Biochemist: This site mixes exposed leucines with acidic, basic and amide side chains, so a binder must cover greasy surface without stranding polar groups. The target is a bacterial type II toxin-antitoxin system RelE/ParE family toxin, and the binder is an antibody Fv, numbered sequentially along each chain.

The target sequence is MRRGVVSKSPQAQLDILDAALFIAEGDPLASDRFVDALTTTFDRLATFPLIGRARPELAPGLRSFPHRTYVIFYRPTPRGVHIVRVLHGARDLPPLLEDL

The starting design is VH: EVQLVESGGGLVQPGGSLRLSCATSGYSSSYYLIHWVRQAPGKGLEWVASIVMYNSETNYNQRFKGRFTISLDKSKRTAYLQMNSLRAEDTAVYYCASHRRYVLGYWGQGTLVTVSS VL: DIQMTQSPSSLSASVGDRVTITCRASQSLNDFGDNFLHWYQQKPGKAPKVLISYASRLQSGVPSRFSGSGSGTDFTLTISSLQPEDFATYYCQHNMYWSLTFGQGTKVEIK

This is the structural model for those sequences.
């Protein structure tokens, strides 16, 4: 068994697009390198799903893992990981289902 | 600027096949999504399928899975919609669309597919 | 899949009228505090144009008479004073989970 399966929410797909286009405004080659490196990090998470920090305060089963200035939010699955969001690290995170 | 151009529409008989093309330009990154959205005459918008240019990951409206296949040619930055076993109900204008940020902000002009005997 | 229901399917209104269109989702569209519901305008023979993102964020170049509100499952598009160029069909759209779904549309016609 070589590696686990990576799946992505539609929101995570759009998060990656937004990050890639932002980086490409400064350097298009840096954008492609960012996506390549991010893909490698996803593969690592699929192989070792528990290396991220547990985030039960945000949602059940949710974990986070840093990638450069971004944070990957994901859930382990039986076959690997499901990528929930990819957000810039300076972004405030509202509580899921519990706004104050 | 991002541009999307559809082609390949036309008249086809029921049971026939047709392949639509969506040529894209103006994205500065390899990571973007191309969607097919159709609109039957006098009807609303209906999402058909999506593909990620970077890695060919696909997603389908289950209503079309099995009859319609989305694919791409990365070297041409072009997506395709292969439509098989066409029915009269498939008569529509077919748009390709792509995201500007988190909304479908880029649209082609549409290509008409008419399924009629 | 998340079902989307727009109401009404059509309406007739005069220039200057306040128009309200609703969109209801079969499941919550809120994720991480964002409502993944967007509003589009389409004129005959043209591709749709985005008006409102994330339920309430007015897109650049869209007149301030357009506004969006709501959260979770119930959303509203309001045109505070209808103008001649606003006679069009309006769609809500979500991109939650694995699908993109449009509402069936609301046609706004001149009275």
């Amino acid at each position: 068994m070589r590696r686990g399966v990576v799946s992505k929410s539609p929101q995570a797909q759009l998060d990656i697009l937004d990050a890639a286009l932002f980086i490409a405004e400064g350097d298009p080659l840096a954008s492609d390198r960012f996506v390549d490196a991010l893909t490698t990090t996803f593969d690592r998470l699929a192989t070792f799903p528990l290396i991220g920090r547990a985030r039960p305060e945000l949602a059940p089963g949710l974990r986070s893992f840093p990638h450069r200035t971004y944070v990957i939010f994901y859930r382990p699955t039986p076959r690997g990981v499901h990528i929930v969001r990819v957000l810039h690290g300076a972004r405030d995170l509202p509580p899921l289902l519990e706004d104050l | 600027e991002v541009q999307l151009v559809e082609s390949g529409g036309g008249l086809v008989q029921p049971g026939g096949s047709l392949r639509l093309s969506c040529a894209t330009s103006g994205y500065s990154s390899s990571y973007y999504l191309i969607h097919w959205v159709r609109q039957a005459p006098g009807k609303g918008l209906e999402w058909v399928a999506s593909i990620v240019m970077y890695n060919s990951e696909t997603n389908y409206n289950q209503r079309f899975k099995g009859r319609f296949t989305i694919s791409l040619d990365k070297s041409k930055r072009t997506a395709y919609l292969q439509m098989n076993s066409l029915r009269a109900e498939d008569t529509a204008v077919y748009y390709c669309a792509s995201h500007r940020r988190y909304v479908l902000g880029y649209w082609g002009q549409g290509t008409l597919v008419t399924v009629s005997s | 899949d998340i079902q989307m229901t727009q109401s009404p399917s059509s309406l007739s209104a005069s220039v200057g009228d306040r128009v309200t269109i609703t969109c209801r989702a079969s499941q919550s569209l809120n994720d991480f505090g964002d409502n993944f519901l967007h509003w589009y305008q389409q004129k005959p023979g043209k591709a749709p144009k985005v008006l409102i993102s994330y339920a309430s964020r007015l897109q650049s170049g869209v007149p301030s008479r357009f506004s969006g509100s709501g959260s979770g499952t119930d959303f509203t598009l309001t045109i505070s004073s209808l103008q001649p160029e606003d006679f069009a069909t309006y769609y809500c759209q979500h991109n939650m989970y694995w699908s993109l779904t449009f509402g069936q549309g609301t046609k706004v016609e001149i009275k």

Structural biologist: Much of the site is helical, bordered by strands and loops. Every structure and effect on binding we discuss comes from computation, with no experiment behind it. Each step is compared with the baseline, the best design so far.

Biochemist: What does heavy-chain His99Tyr do?

Structural biologist: It ranks lower. His99 rests against target Leu14, and the variant has no reliable bound model, so contacts cannot explain the drop.

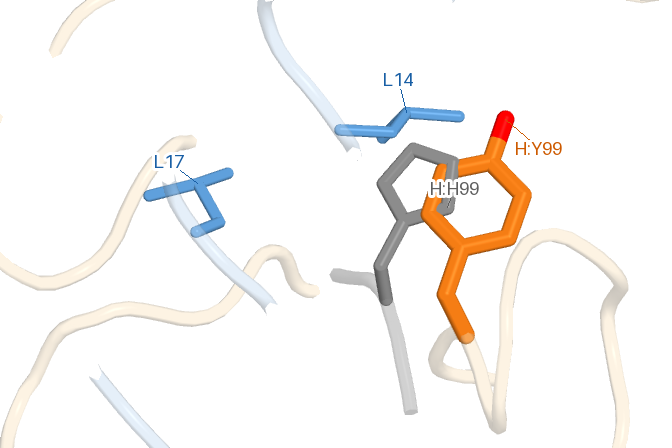
Heavy-chain His99Tyr, with the old side chain gray, the new one orange, and target Leu14 and Leu17 blue. Each close-up shows one of several predicted models, with close polar atoms joined by dashes; the discussion ignores those that don't recur across predictions.

Biochemist: What about heavy-chain Tyr32Trp + Glu57Gln with light-chain Gly33Ser?

Structural biologist: Predicted affinity falls sharply, and the binding mode becomes uncertain. Tyr32 and Gly33 only graze the target, whereas Glu57 forms a salt bridge with target Lys8 and hydrogen-bonds to Gln13. Losing that charge may matter, but the edits cannot be separated.

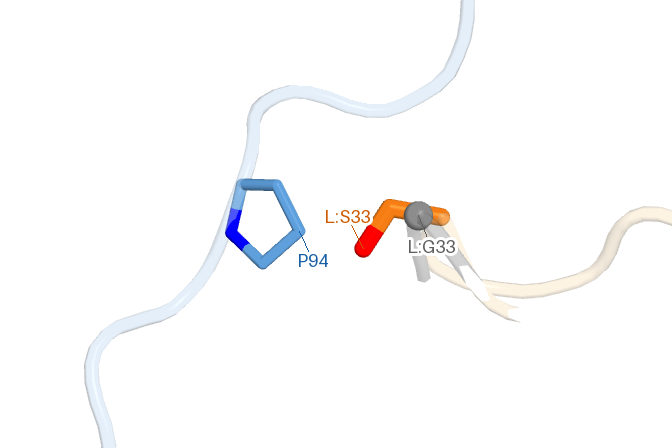
Light-chain Gly33Ser, overlaid on the earlier pose, with target Pro94.

Biochemist: And heavy-chain Tyr31Ser + Val52Leu with light-chain Phe32Asp?

Structural biologist: That greatly underperforms in silico, leaving no dependable pose. Val52 is peripheral, but Tyr31 covers target Ile16, Leu17 and Val35, while Phe32 lies against target Phe73, Arg85 and Leu87. Small polar groups probably cannot replace these rings.

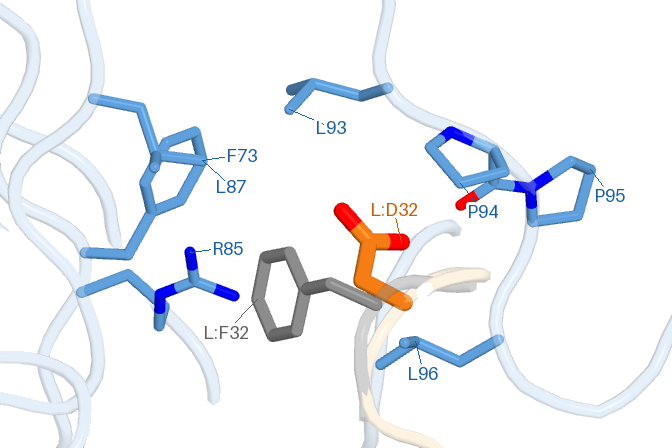
Light-chain Phe32Asp, overlaid on the earlier pose, with target Phe73, Arg85 and Leu87.

Biochemist: How does heavy-chain Tyr102Phe fare?

Structural biologist: It is predicted to be strongly deleterious. Tyr102 contacts target Leu14, Asp15 and Asp18, hydrogen-bonding to Asp15. The variant cannot be placed reliably, but since only the hydroxyl is removed, this acidic patch seems to need a polar partner.

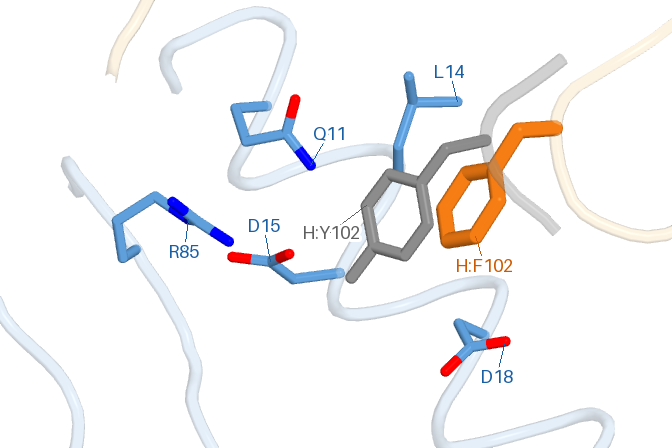
Heavy-chain Tyr102Phe with target Leu14, Asp15 and Asp18.

Biochemist: What comes of heavy-chain Tyr31Arg + Tyr54Asn + Glu57Asp?

Structural biologist: It ranks far lower, with no trustworthy geometry. Both tyrosines touch target Val35, with Tyr31 hydrogen-bonding to target Gln13 and Tyr54 to target Asp36. Their packing is probably lost, and the shorter aspartate may struggle to reach target Lys8.

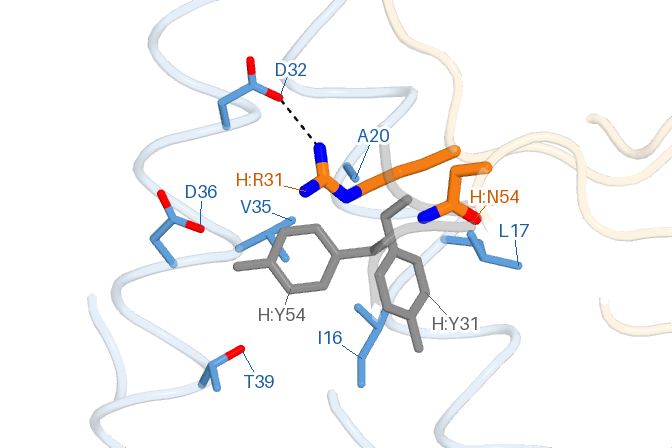
Heavy-chain Tyr31Arg + Tyr54Asn with target Leu17, Val35 and Asp36.

Biochemist: And heavy-chain Tyr32Phe + Arg101Thr with light-chain Asp31Glu?

Structural biologist: This is expected to reduce affinity greatly. Tyr32 and Asp31 make only glancing contacts, but Arg101 forms a salt bridge with target Asp18 that threonine cannot make. Without a firm pose, that remains one possible cause.

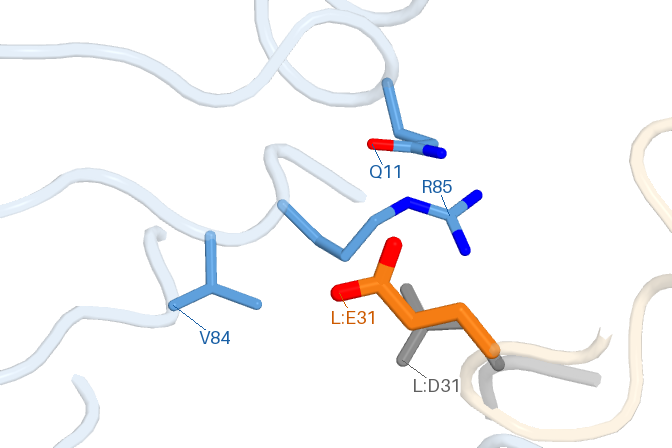
Light-chain Asp31Glu with target Gln11, Val84 and Arg85.

Biochemist: What about heavy-chain Tyr27Phe + Ser29Leu + Tyr102Arg?

Structural biologist: Predicted affinity drops steeply. Tyr27 meets target Leu21, Ser29 meets target Ala20, and Tyr102 faces the acidic patch. Arginine might seem suited there, but with three edits and an unresolved pose, the cause is unclear.

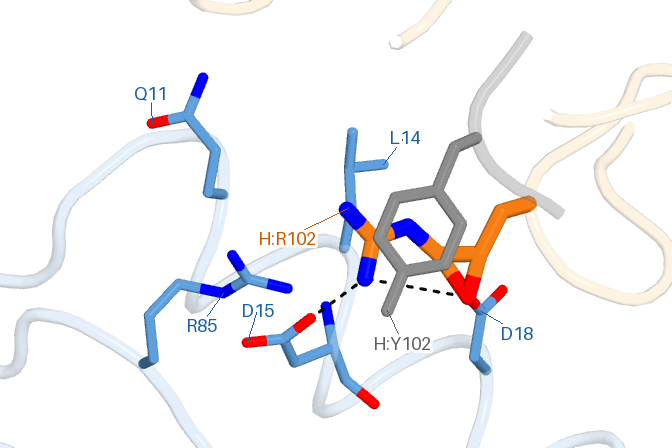
Heavy-chain Tyr102Arg with target Asp15, Asp18 and Arg85.

Biochemist: How about heavy-chain Val52Ile + Arg101Phe with light-chain Tyr97Phe?

Structural biologist: It underperforms badly in silico and yields no convincing complex. The conservative edits affect residues that only brush the target. Arg101Phe removes the charge paired with target Asp18, a plausible but unisolated cost.

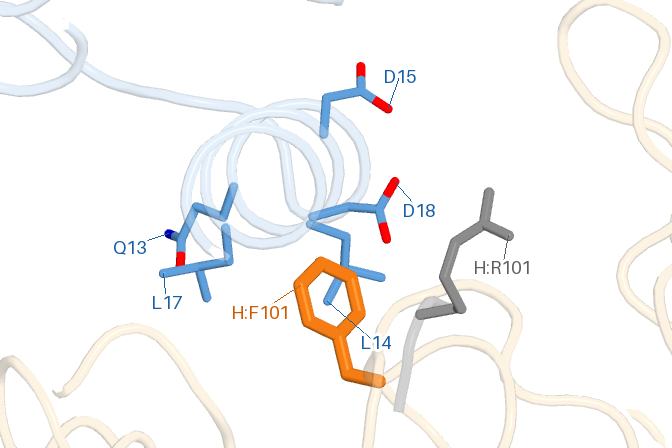
Heavy-chain Arg101Phe with target Leu14, Leu17 and Asp18.

Biochemist: And heavy-chain Tyr31Phe + Glu57Tyr with light-chain Phe36Tyr?

Structural biologist: That ranks much lower. It removes Tyr31's hydroxyl near target Gln13 and Glu57's charge opposite target Lys8, and enlarges the ring against target Gln11. Any could contribute, as the new contacts are uncertain.

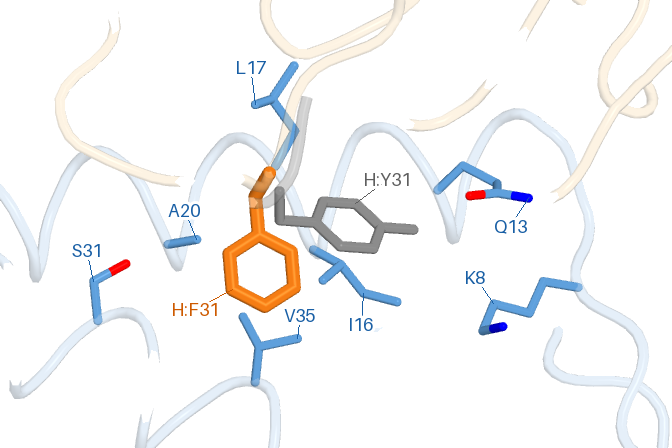
Heavy-chain Tyr31Phe, overlaid on the earlier pose, with target Gln13, Leu17 and Val35.

Biochemist: What does light-chain Phe32His do?

Structural biologist: On its own, it is predicted to be highly deleterious. No reliable pose emerges, but histidine, like aspartate earlier, is more polar than phenylalanine. I infer that the patch around target Phe73 and Leu87 prefers a hydrophobic ring.

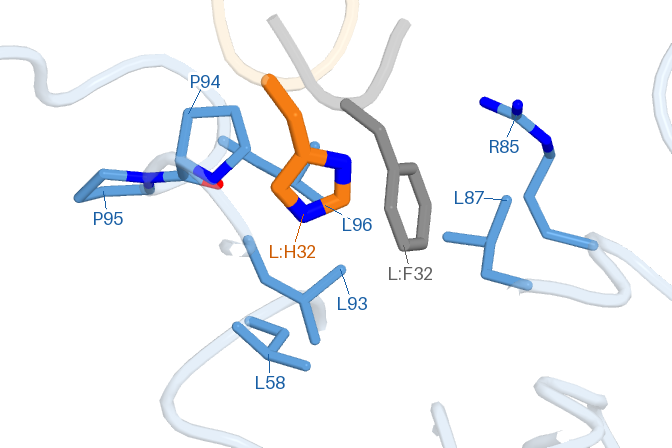
Light-chain Phe32His, overlaid on the earlier pose, with target Leu58, Arg85 and Leu87.

Biochemist: What about heavy-chain Leu33Ile + Tyr54Phe with light-chain Phe36Gln?

Structural biologist: It outperforms the starting design in silico and becomes the baseline. Ile33 settles against target Leu17, which leucine only grazes, perhaps because its branching fits better. Phe54 loses the tyrosine's contacts with target Val35 and Asp36, and Gln36 merely brushes target Gln11 and Arg85.

Elsewhere, heavy-chain Ser28 gains a hydrogen bond to the target Leu21 backbone, while light-chain Asp34 loses its salt bridge to target Arg91. No single edit can take the credit.

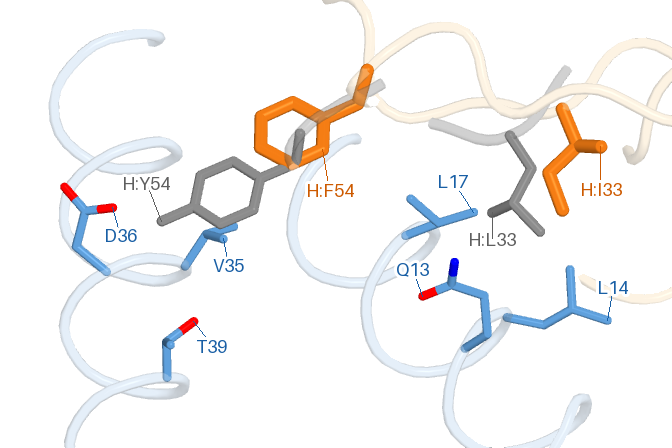
Heavy-chain Leu33Ile + Tyr54Phe with target Leu17, Val35 and Asp36.

Biochemist: How does light-chain Met96Glu fare?

Structural biologist: It ranks far below the new baseline, with no settled pose. Met96 only skims target Pro10 and Gln11, so its contacts do not explain such a large effect.

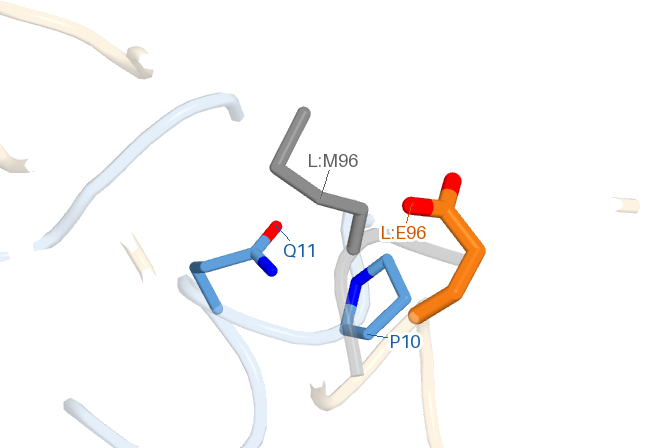
Light-chain Met96Glu, overlaid on the earlier pose, with target Pro10 and Gln11.

Biochemist: And heavy-chain Ser29Trp + Tyr31Ala with light-chain Asp31Gln?

Structural biologist: Predicted affinity falls. In this baseline, Tyr31 spans target Leu17, Ala20, Leu21 and Val35 and hydrogen-bonds to Asp32; alanine keeps only Leu17. Trp29 hardly reaches the target, and Gln31 makes no lasting contact. The pose shifts, and new contacts, such as heavy-chain Tyr27 against target Pro28, apparently fail to compensate.

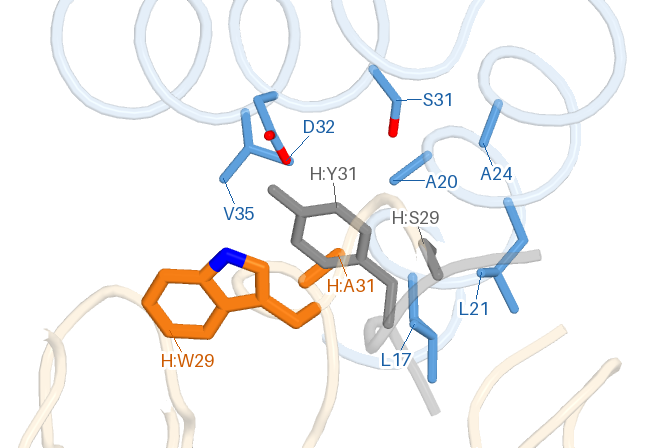
Heavy-chain Ser29Trp + Tyr31Ala with target Leu17, Leu21, Asp32 and Val35.

Biochemist: What does heavy-chain Tyr102Lys do?

Structural biologist: It is predicted to be beneficial and is carried forward. Lysine retains contact with target Leu14, adds Asp18, and replaces the hydrogen bond to Asp15 with a salt bridge. Light-chain Asp31 also gains a salt bridge to target Arg85. However, Lys102 sits near that same positive arginine, and heavy-chain Arg101 loses its pairing with target Asp18.

A donor for the acidic patch would explain why tyrosine and lysine fare better than phenylalanine. Arginine is also a donor, so its shape, companion edits or different baseline may account for its result.

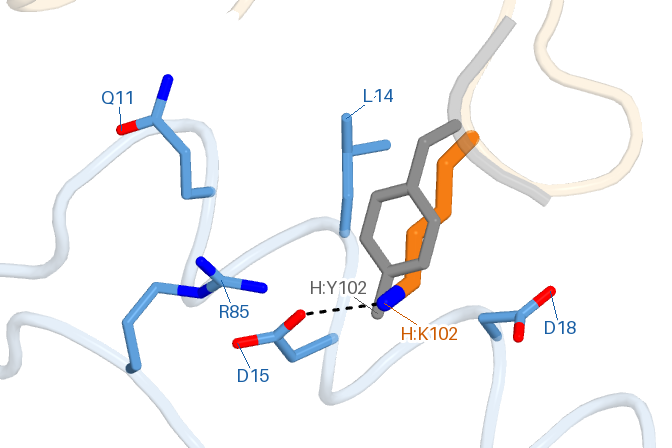
Heavy-chain Tyr102Lys with target Leu14, Asp15, Asp18 and Arg85.

Biochemist: What about heavy-chain His99Tyr with light-chain Asn35Asp + Ser99Pro?

Structural biologist: Predicted affinity rises, and all three edits join the baseline. Tyr99 lies against target Leu14 just as histidine does, and neither light-chain position contacts the target steadily, before or after. Light-chain Tyr54 replaces light-chain Asn95 as a hydrogen-bond partner for target Gln11, and heavy-chain Ile33 gains contact with target Gln13.

The effect may be indirect, perhaps through loop shape. Since His99Tyr alone ranks lower in the starting design, context appears to matter.

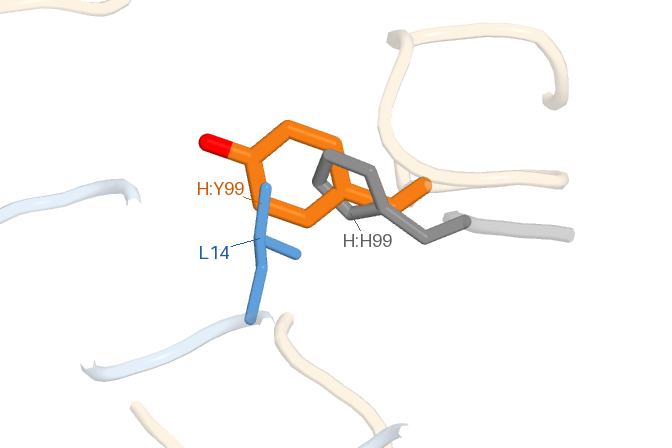
Heavy-chain His99Tyr with target Leu14.

Biochemist: And heavy-chain Tyr31Gly + Ile33Phe with light-chain Asp31Thr?

Structural biologist: That underperforms in silico, so the baseline stays. Glycine gives up Tyr31's broad packing and its hydrogen bond to target Asp32, and threonine loses the salt bridge to target Arg85. Phe33 adds target Leu14 to the Gln13 and Leu17 contacts, seemingly too little to offset those losses.

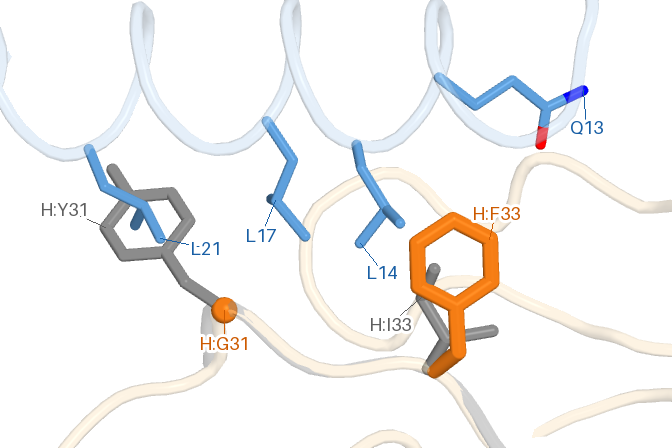
Heavy-chain Tyr31Gly + Ile33Phe, with the old binder overlaid on the new pose, and target Gln13, Leu14, Leu17 and Leu21.

Biochemist: Which design ranks highest overall?

Structural biologist: The one carrying heavy-chain Leu33Ile + Tyr54Phe + His99Tyr + Tyr102Lys and light-chain Asn35Asp + Phe36Gln + Ser99Pro. It ranks far above the start, with a confidently predicted interface.

Its sequence is VH: EVQLVESGGGLVQPGGSLRLSCATSGYSSSYYIIHWVRQAPGKGLEWVASIVMFNSETNYNQRFKGRFTISLDKSKRTAYLQMNSLRAEDTAVYYCASYRRKVLGYWGQGTLVTVSS VL: DIQMTQSPSSLSASVGDRVTITCRASQSLNDFGDDQLHWYQQKPGKAPKVLISYASRLQSGVPSRFSGSGSGTDFTLTISSLQPEDFATYYCQHNMYWPLTFGQGTKVEIK

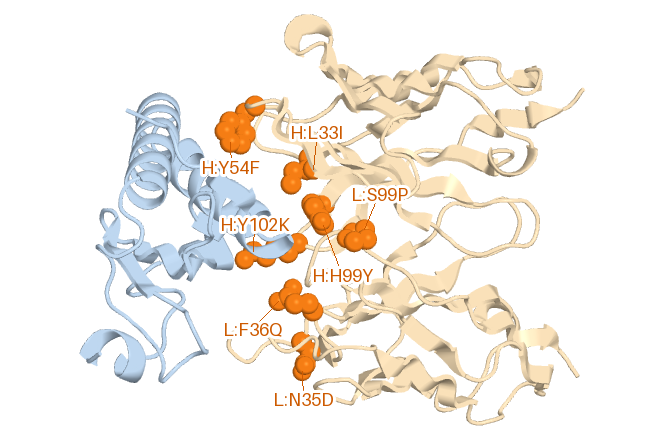
The whole final complex, with the target pale blue, the binder pale orange and side chains that differ from the start as orange spheres.

Biochemist: So what does this target want from a binder?

Structural biologist: The predictions favor aromatic cover for its hydrophobic patches: heavy-chain Tyr31 across target Leu17, Ala20, Leu21 and Val35, and light-chain Phe32 against target Leu62, Phe73 and Leu87. In the final model, heavy-chain Ile33, Phe54 and Tyr99 add helix packing, while light-chain Trp98, never varied, covers target Pro10.

Around these, they favor complementary polar groups: heavy-chain Glu57 opposite target Lys8, light-chain Asp31 opposite target Arg85, and a hydrogen-bond partner for target Gln11. Heavy-chain Lys102 suits the acidic patch, although in the final model it contacts target Asp18 without the Asp15 salt bridge.

They disfavor a polar replacement for light-chain Phe32, phenylalanine at heavy-chain 102 and glutamate at light-chain 96. Shrinking heavy-chain Tyr31 or replacing heavy-chain Glu57 or Arg101 also looks risky, though that evidence comes only from combined edits.